# Designing a nanobody against a ThiamineS protein

The target is a ThiamineS protein from Desulfurococcaceae.

Target sequence: MIYIKVGLLKITVVFLGRASEFSQKSIITVELPENATLYDLLKKLGETVNPRIFTKFLEGQFVFVTYVNDTPTISLTTPLRDGDRVSLITPEMGG

Starting nanobody, numbered sequentially along the chain: QVQLQESGGGLVQPGGSLRLSCAASGRTSNVLYGSWFRQAPGKEREFVATALVEIDKEFYADSVQGRFTVSRDNAKNTVYLQMNSLKPEDTAVYYCAILIAHSPTHLRRYWGQGTQVTVSS

Predicted structure:
Amino acid sequence: MIYIKVGLLKITVVFLGRASEFSQKSIITVELPENATLYDLLKKLGETVNPRIFTKFLEGQFVFVTYVNDTPTISLTTPLRDGDRVSLITPEMGG
Amino acid sequence: QVQLQESGGGLVQPGGSLRLSCAASGRTSNVLYGSWFRQAPGKEREFVATALVEIDKEFYADSVQGRFTVSRDNAKNTVYLQMNSLKPEDTAVYYCAILIAHSPTHLRRYWGQGTQVTVSS
Repeated sequence: MIYIKVGLLKITVVFLGRASEFSQKSIITVELPENATLYDLLKKLGETVNPRIFTKFLEGQFVFVTYVNDTPTISLTTPLRDGDRVSLITPEMGG
Repeated sequence: QVQLQESGGGLVQPGGSLRLSCAASGRTSNVLYGSWFRQAPGKEREFVATALVEIDKEFYADSVQGRFTVSRDNAKNTVYLQMNSLKPEDTAVYYCAILIAHSPTHLRRYWGQGTQVTVSS
């Protein structure tokens, strides 16, 4: 059997604090290609949830505190794995 | 403490070029973004360009795409904005902004004082 399909990662995304203003649901599932990174997730969220998630991220105006499986994570090259949980937290006071 | 100093602004004719510099000093470890914004009189500050440090990617506002280039020299803690084919509409005070992660849960954006760019025939 020859496999020509690329596997997909299923990522749980949790919006906390003021980040919840960008999504109707506080918890969603996002599919990404294998070898996707935190950067790829943020881009996908802009494409599928709210364009302002990605544009505010690019502008540095919407400062996310990011957790991957309860570990605070700032590296955009952090690889994601199937079943990972990513929490996006915007401080209540802004920033 | 972090301080940003912009330089390179001035008066230039339409079609001309300028290169802005933003030198960062102080506690400048873990810079995530180097960005440029601008504010024309009577208008709100608007995004111009961002350099994402870690992944070596640049993003531009539509109004400057193809004319402006943002870059960074990590060794000098300096962010640059090369502005080519300048138009009167580019007249504004240009601000440098740098996003620094002081810890994985404490990110802070710092602003420079701005440098005036005037494009006038």

All structures and binding effects here are computed rather than measured, so they may be mistaken.

## The CDR loops around target Val63 and Phe57

What does Leu107Lys do in the binder's CDR3?

Result: It is predicted to weaken binding and is dropped. Leu107 rests against target Val63, whereas the lysine variant has no reliable pose. A charged side chain probably suits this nonpolar spot poorly.

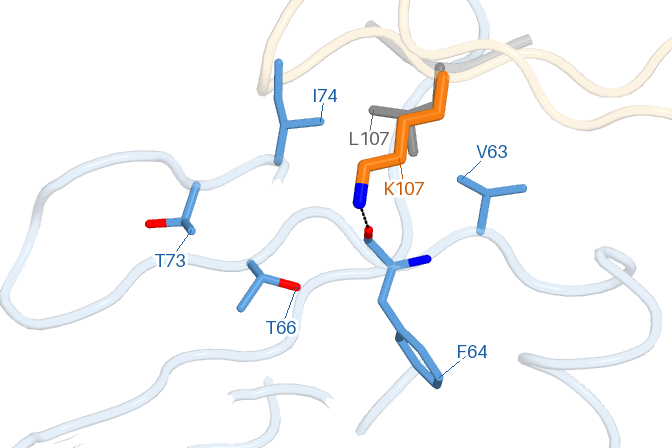
Leu107Lys near target Val63 and Ile74, with the old side chain gray, the new one orange and target residues blue. These views use one predicted model apiece and draw its polar contacts as dashes; the text counts only contacts that most of the models share.

How does the binder respond to Tyr33Met in CDR1 with Ile55Met and Phe59Tyr in CDR2?

Result: Computed binding is about unchanged, so the starting design stays. Met33 touches target Phe57 but loses tyrosine's hydrogen bond to that backbone. Met55 keeps the contacts with target Tyr39 and Leu76, and Tyr59 adds a hydrogen bond to Tyr39. Gains and losses may cancel.

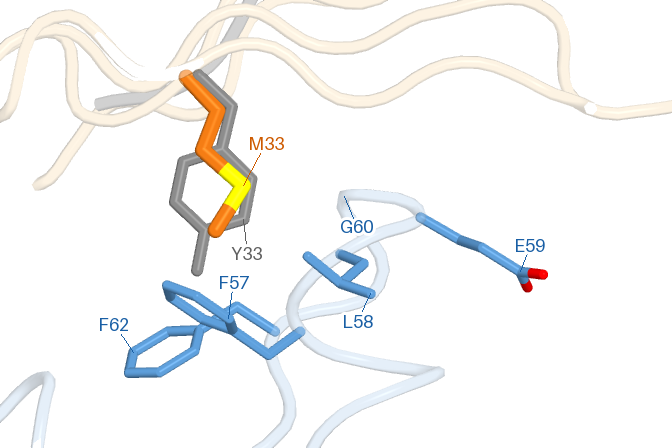
Tyr33Met beside target Phe57, Leu58 and Gly60.

What about Tyr33Gly and Phe59Ile together with Arg109Tyr in CDR3?

Result: The predicted effect is strongly negative, and no trustworthy pose emerges. Binder Tyr33 and Arg109 hydrogen bond to the backbone of target Phe57 and Gly60, respectively, while Phe59 lies against target Leu58. Disturbing all three may remove too much support, though none can be blamed alone.

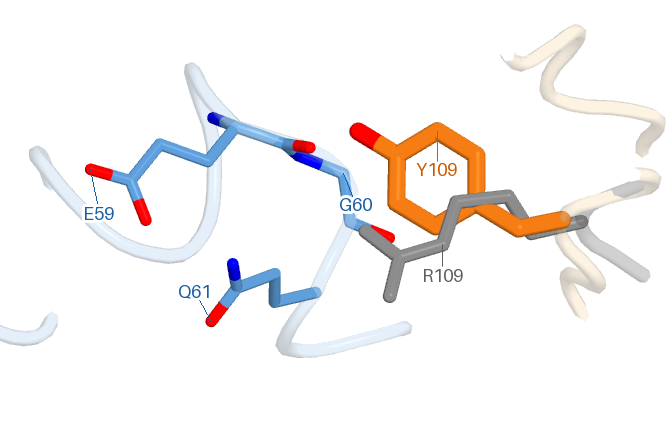
Arg109Tyr, overlaid on the earlier pose, near target Glu59, Gly60 and Gln61.

What happens when CDR3 takes Ala101Ile, Pro104Glu and Arg109Asn?

Result: This variant scores far below the starting design and cannot be placed with confidence. Originally, binder Ala101 grazes target Ile74, Pro104 meets target Pro72, and Arg109 reaches target Gly60. Added bulk, a new charge and a shorter reach are all possible causes.

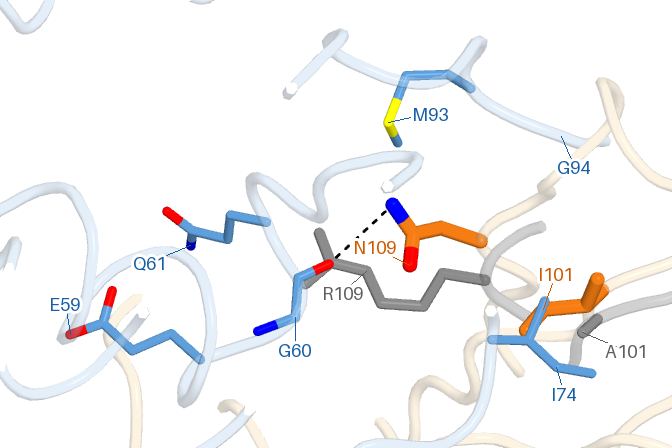
Arg109Asn and Ala101Ile with target Gly60, Gln61 and Ile74.

What does Tyr33Gln do on its own in CDR1?

Result: Computed binding goes up, making this the best design so far. Gln33 gives up the ring's packing on target Phe57, Leu58 and Gly60, but keeps the hydrogen bond to the Phe57 backbone and adds one to Gly60. An amide plausibly suits the exposed backbone where this helix ends. Binder Phe59 also gains contact with target Phe54.

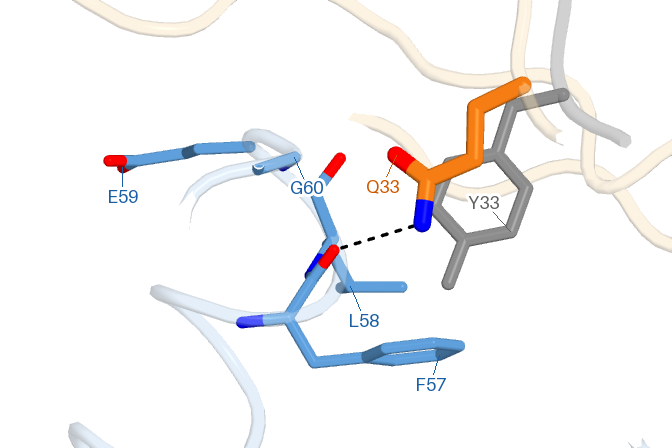
Tyr33Gln beside target Phe57, Leu58 and Gly60.

With Gln33 in place, how does Leu52Tyr in CDR2 fare?

Result: It is expected to hurt greatly and is set aside. Leu52 lies against target Phe57, and tyrosine adds hydrogen bonds to the backbone of Phe57 and Leu58. However, binder Gln33 and Thr50 lose their own bonds to those residues. The larger ring seems to displace its neighbors, so new bonds need not mean a net gain.

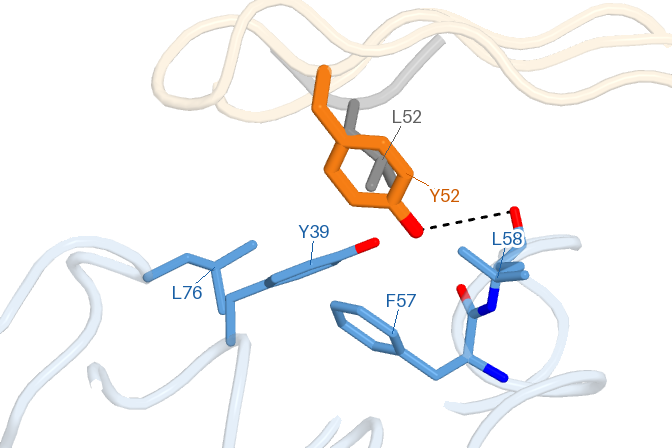
Leu52Tyr among target Tyr39, Phe57, Leu58 and Leu76.

## The nonpolar surface at target Val63, Ile74 and Pro91

What follows from Leu107Pro in CDR3?

Result: It is predicted to strengthen binding and joins Gln33 in the best design so far. In the Gln33 design, Leu107 touches target Val63 and Ile74 and forms a backbone hydrogen bond with Glu92. Proline keeps Val63 and that bond, and trades Ile74 for Ile89 and Pro91, while binder Ala101 takes up Ile74. Its compact ring probably fits this nonpolar surface and may stiffen the loop.

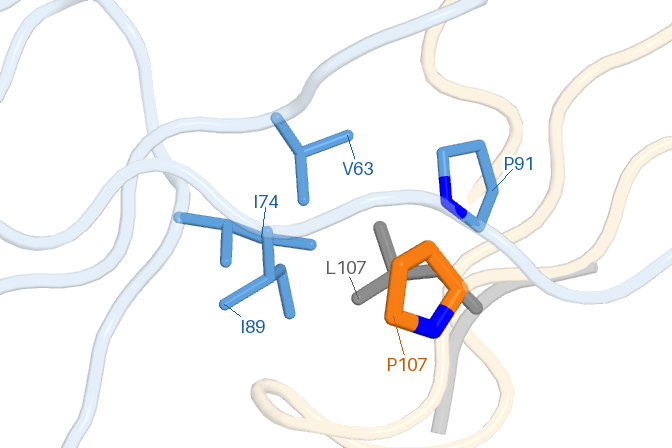
Leu107Pro among target Val63, Ile74, Ile89 and Pro91.

How does the binder take Leu32Ile in CDR1?

Result: Computed binding goes down, so Leu32 stays. Leucine reaches target Ile74, but isoleucine makes no lasting contact with the target. The two are the same size, which suggests that branching close to the backbone gives the wrong shape here.

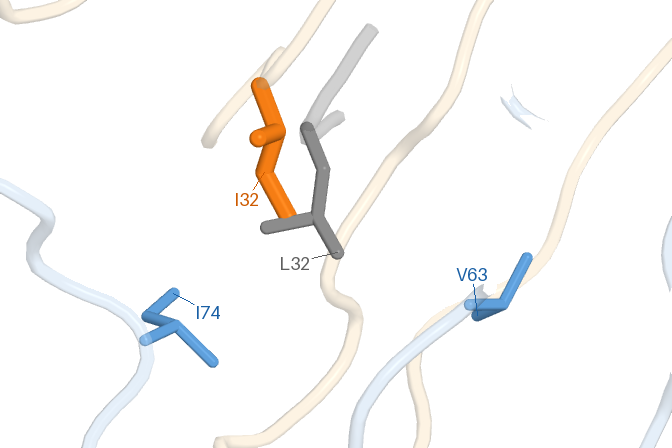
Leu32Ile near target Val63 and Ile74.

## CDR3 and the target's C-terminal tail

What comes of combining Thr105Ile, Arg108Phe and Arg109Gln in CDR3?

Result: The predicted effect is roughly neutral, and the set is not kept. Ile105 touches target Pro72 as threonine does. Phe108 stays against target Glu92 but gives up arginine's salt bridge and its contact with Gly94. Gln109 preserves the hydrogen bond to the target's Glu59 backbone and the backbone pairing with Glu92 and Gly94. The salt bridge appears dispensable in this combination.

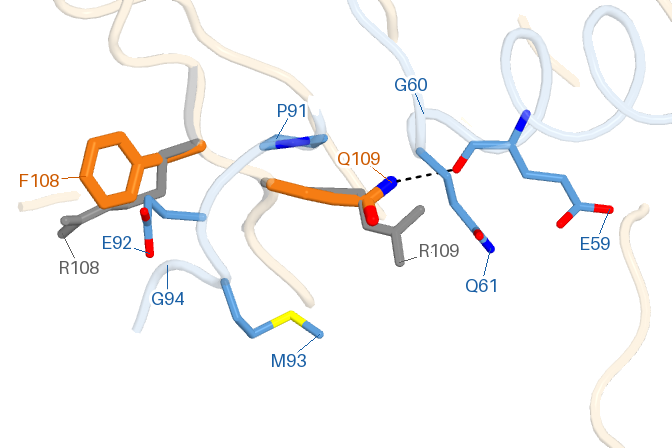
Arg109Gln and Arg108Phe with target Glu59, Gly60, Glu92 and Gly94.

What does Tyr110Asp change at the end of CDR3?

Result: It scores below the best design so far. Tyr110 lies against target Gly94, while aspartate only brushes Gly94 and Gly95, and binder Arg108 loses its salt bridge with Glu92. Glycines expose flat backbone that a ring can cover, and a small acid is probably a poor substitute near the acidic Glu92.

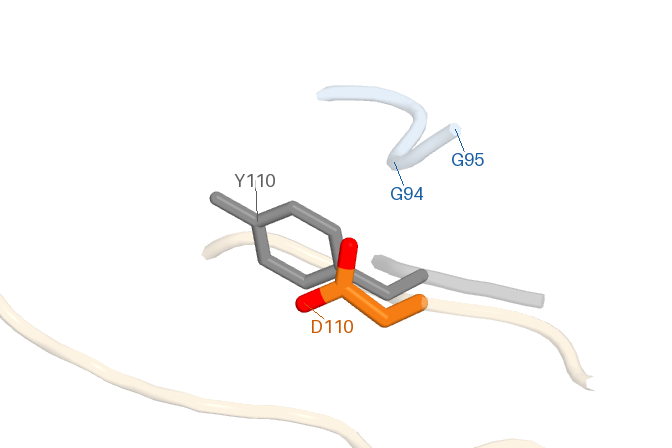
Tyr110Asp beside target Gly94 and Gly95.

## The target's hydrophobic patches

How do Phe59Ser in CDR2 and Pro104Ser and Pro107Asn in CDR3 work together?

Result: They are predicted to weaken binding severely, leaving no dependable pose. Binder Phe59 covers target Phe54 and Leu58, Pro104 meets Pro72, and Pro107 sits on Val63, Ile89 and Pro91. Small polar replacements likely strip away hydrophobic contact and loosen CDR3, but their separate costs are unknown.

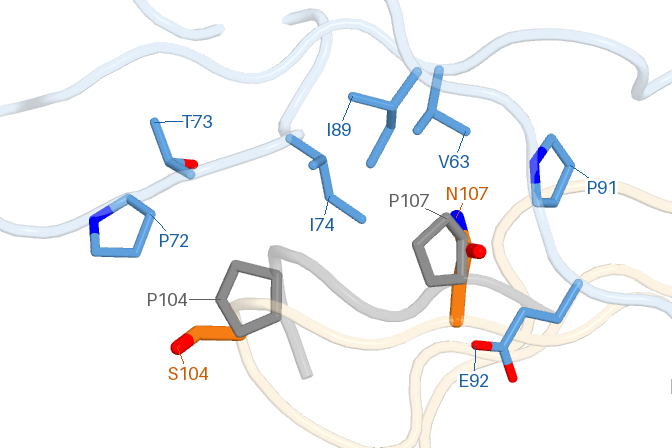
Pro107Asn and Pro104Ser, overlaid on the earlier pose, near target Val63, Pro72, Ile89 and Pro91.

And Leu32Asp in CDR1 with Leu99Ile and Thr105Ala in CDR3?

Result: Computed binding goes down sharply. Asp32 scarcely reaches target Ile74, and Ala105 only skims target Pro72, where the original residues both pack. Ile99 touches target Val63 in place of Pro91. Thinner nonpolar contact could explain the decline, which belongs to the three mutations together.

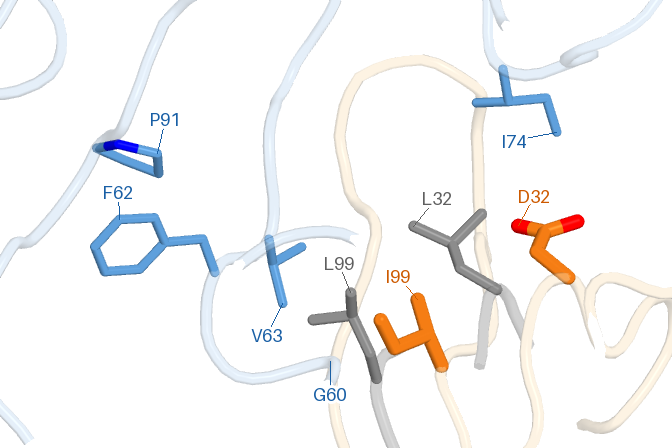
Leu99Ile and Leu32Asp near target Val63, Ile74 and Pro91.

## CDR2 and CDR3 from target Tyr39 to the tail

What does Arg109Gln do alone in CDR3?

Result: It scores about level with the best design so far, which keeps Arg109 at this point. Glutamine retains the contacts with target Glu59 and Gly60 and the backbone pairing with Glu92 and Gly94, and adds a hydrogen bond to Gln61. The positive charge seems unnecessary.

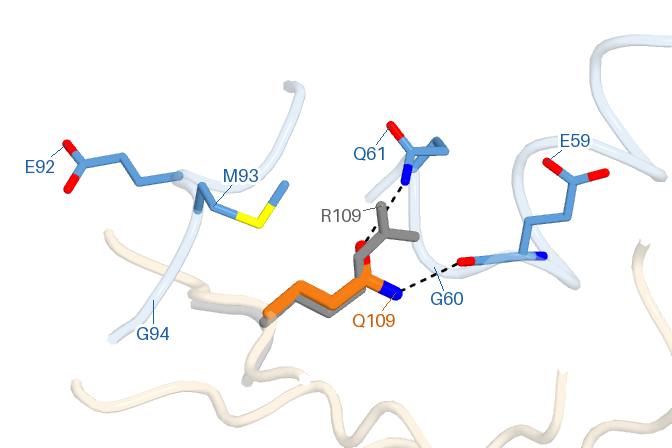
Arg109Gln with target Glu59, Gln61, Glu92 and Gly94.

What about Arg109Pro at the same position?

Result: It is expected to hurt and is not adopted. Pro109 makes only glancing contact with target Gly60 and loses the hydrogen bonds to Glu59, Glu92 and Gly94. Proline has neither a backbone NH nor a polar side chain, which likely explains why it cannot stand in for arginine as glutamine does.

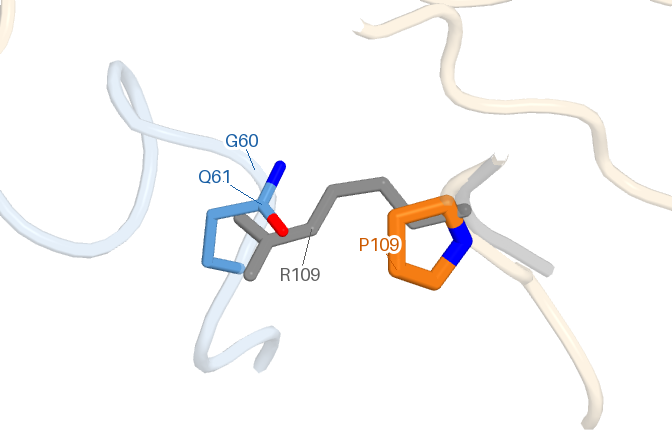
Arg109Pro near target Gly60 and Gln61, with the old binder overlaid on the new pose.

How does Ile55Leu in CDR2 combine with Arg108Phe and Arg109Gln in CDR3?

Result: The predicted effect is positive, and all three enter the best design so far. Leu55 touches target Tyr39 and Leu76, as isoleucine does, while neighboring binder Glu54 gains packing on Leu76 and a hydrogen bond to the Thr77 backbone. Phe108 rests on target Glu92 without a salt bridge, and Gln109 keeps the hydrogen bonds of Arg109. Since those two mutations are neutral alongside Thr105Ile, a better fit around Leu55 is plausible, but no trial isolates it.

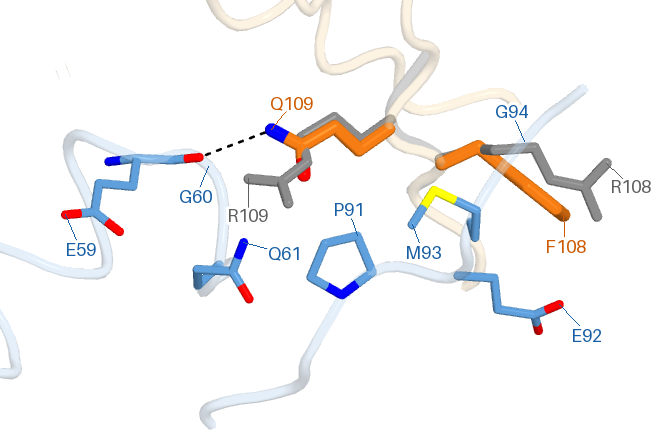
Arg109Gln and Arg108Phe near target Glu59, Pro91, Glu92 and Gly94.

What does Pro107Lys do in this design's CDR3?

Result: It is predicted to weaken binding greatly, so proline stays. Lysine still touches target Val63 but loses Ile89, Pro91 and the backbone bond with Glu92. The binder shifts, and its Gln33 and Thr50 lose hydrogen bonds to target Phe57 and Leu58. As with Leu107Lys, a long charged side chain appears to fit this nonpolar site badly.

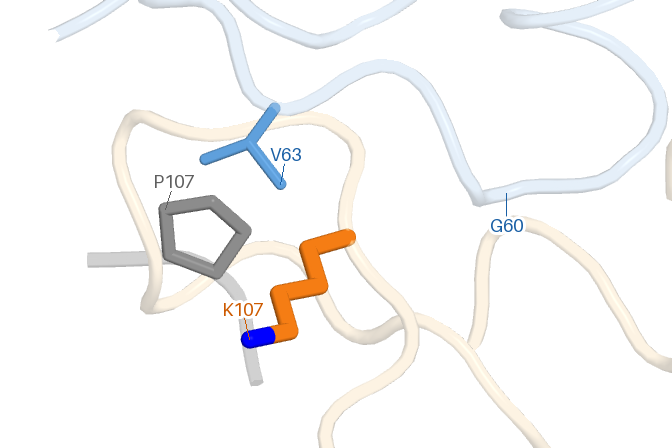
Pro107Lys near target Gly60 and Val63, with the old binder overlaid on the new pose.

## The whole interface

The best design overall carries Tyr33Gln, Ile55Leu, Leu107Pro, Arg108Phe and Arg109Gln. It scores far above the start, and its interface is predicted with confidence.

Final sequence: QVQLQESGGGLVQPGGSLRLSCAASGRTSNVLQGSWFRQAPGKEREFVATALVELDKEFYADSVQGRFTVSRDNAKNTVYLQMNSLKPEDTAVYYCAILIAHSPTHPFQYWGQGTQVTVSS

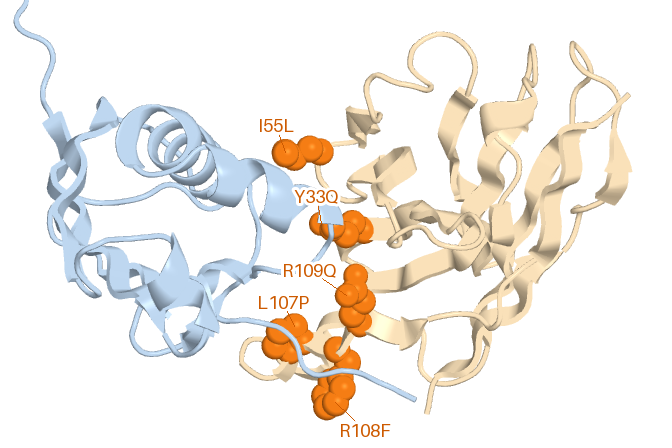
The final complex, with the target pale blue, the binder pale orange and the mutated side chains as orange spheres.

The predictions favor a binder that hydrogen bonds to the target's exposed backbone and covers the nonpolar patches nearby. At target Phe57 and Leu58, they favor glutamine at binder position 33 alongside Thr50, with leucine at 52 and an aromatic ring at 59. Elsewhere in CDR2, Leu55 covers target Tyr39 and Leu76, while Glu54, never varied, hydrogen bonds to Ser75 and Thr77.

On the hydrophobic surface, the predictions favor proline at binder position 107 against target Val63, Ile89 and Pro91, and leucine at 32 against Ile74. Binder Leu99 meets target Pro91, and Pro104 and Thr105 meet Pro72, though these positions are tested only in combinations.

Along the target's tail, binder position 109 does best with a residue that can pair with the backbone of Glu92 and Gly94 while reaching Glu59, as arginine and glutamine both do. Position 108 accepts phenylalanine in the combinations tried, and tyrosine is preferred at 110 over the terminal glycines.

The predictions argue against lysine at binder position 107, tyrosine at 52, isoleucine at 32, proline at 109, aspartate at 110, and making several hydrophobic contacts polar at once.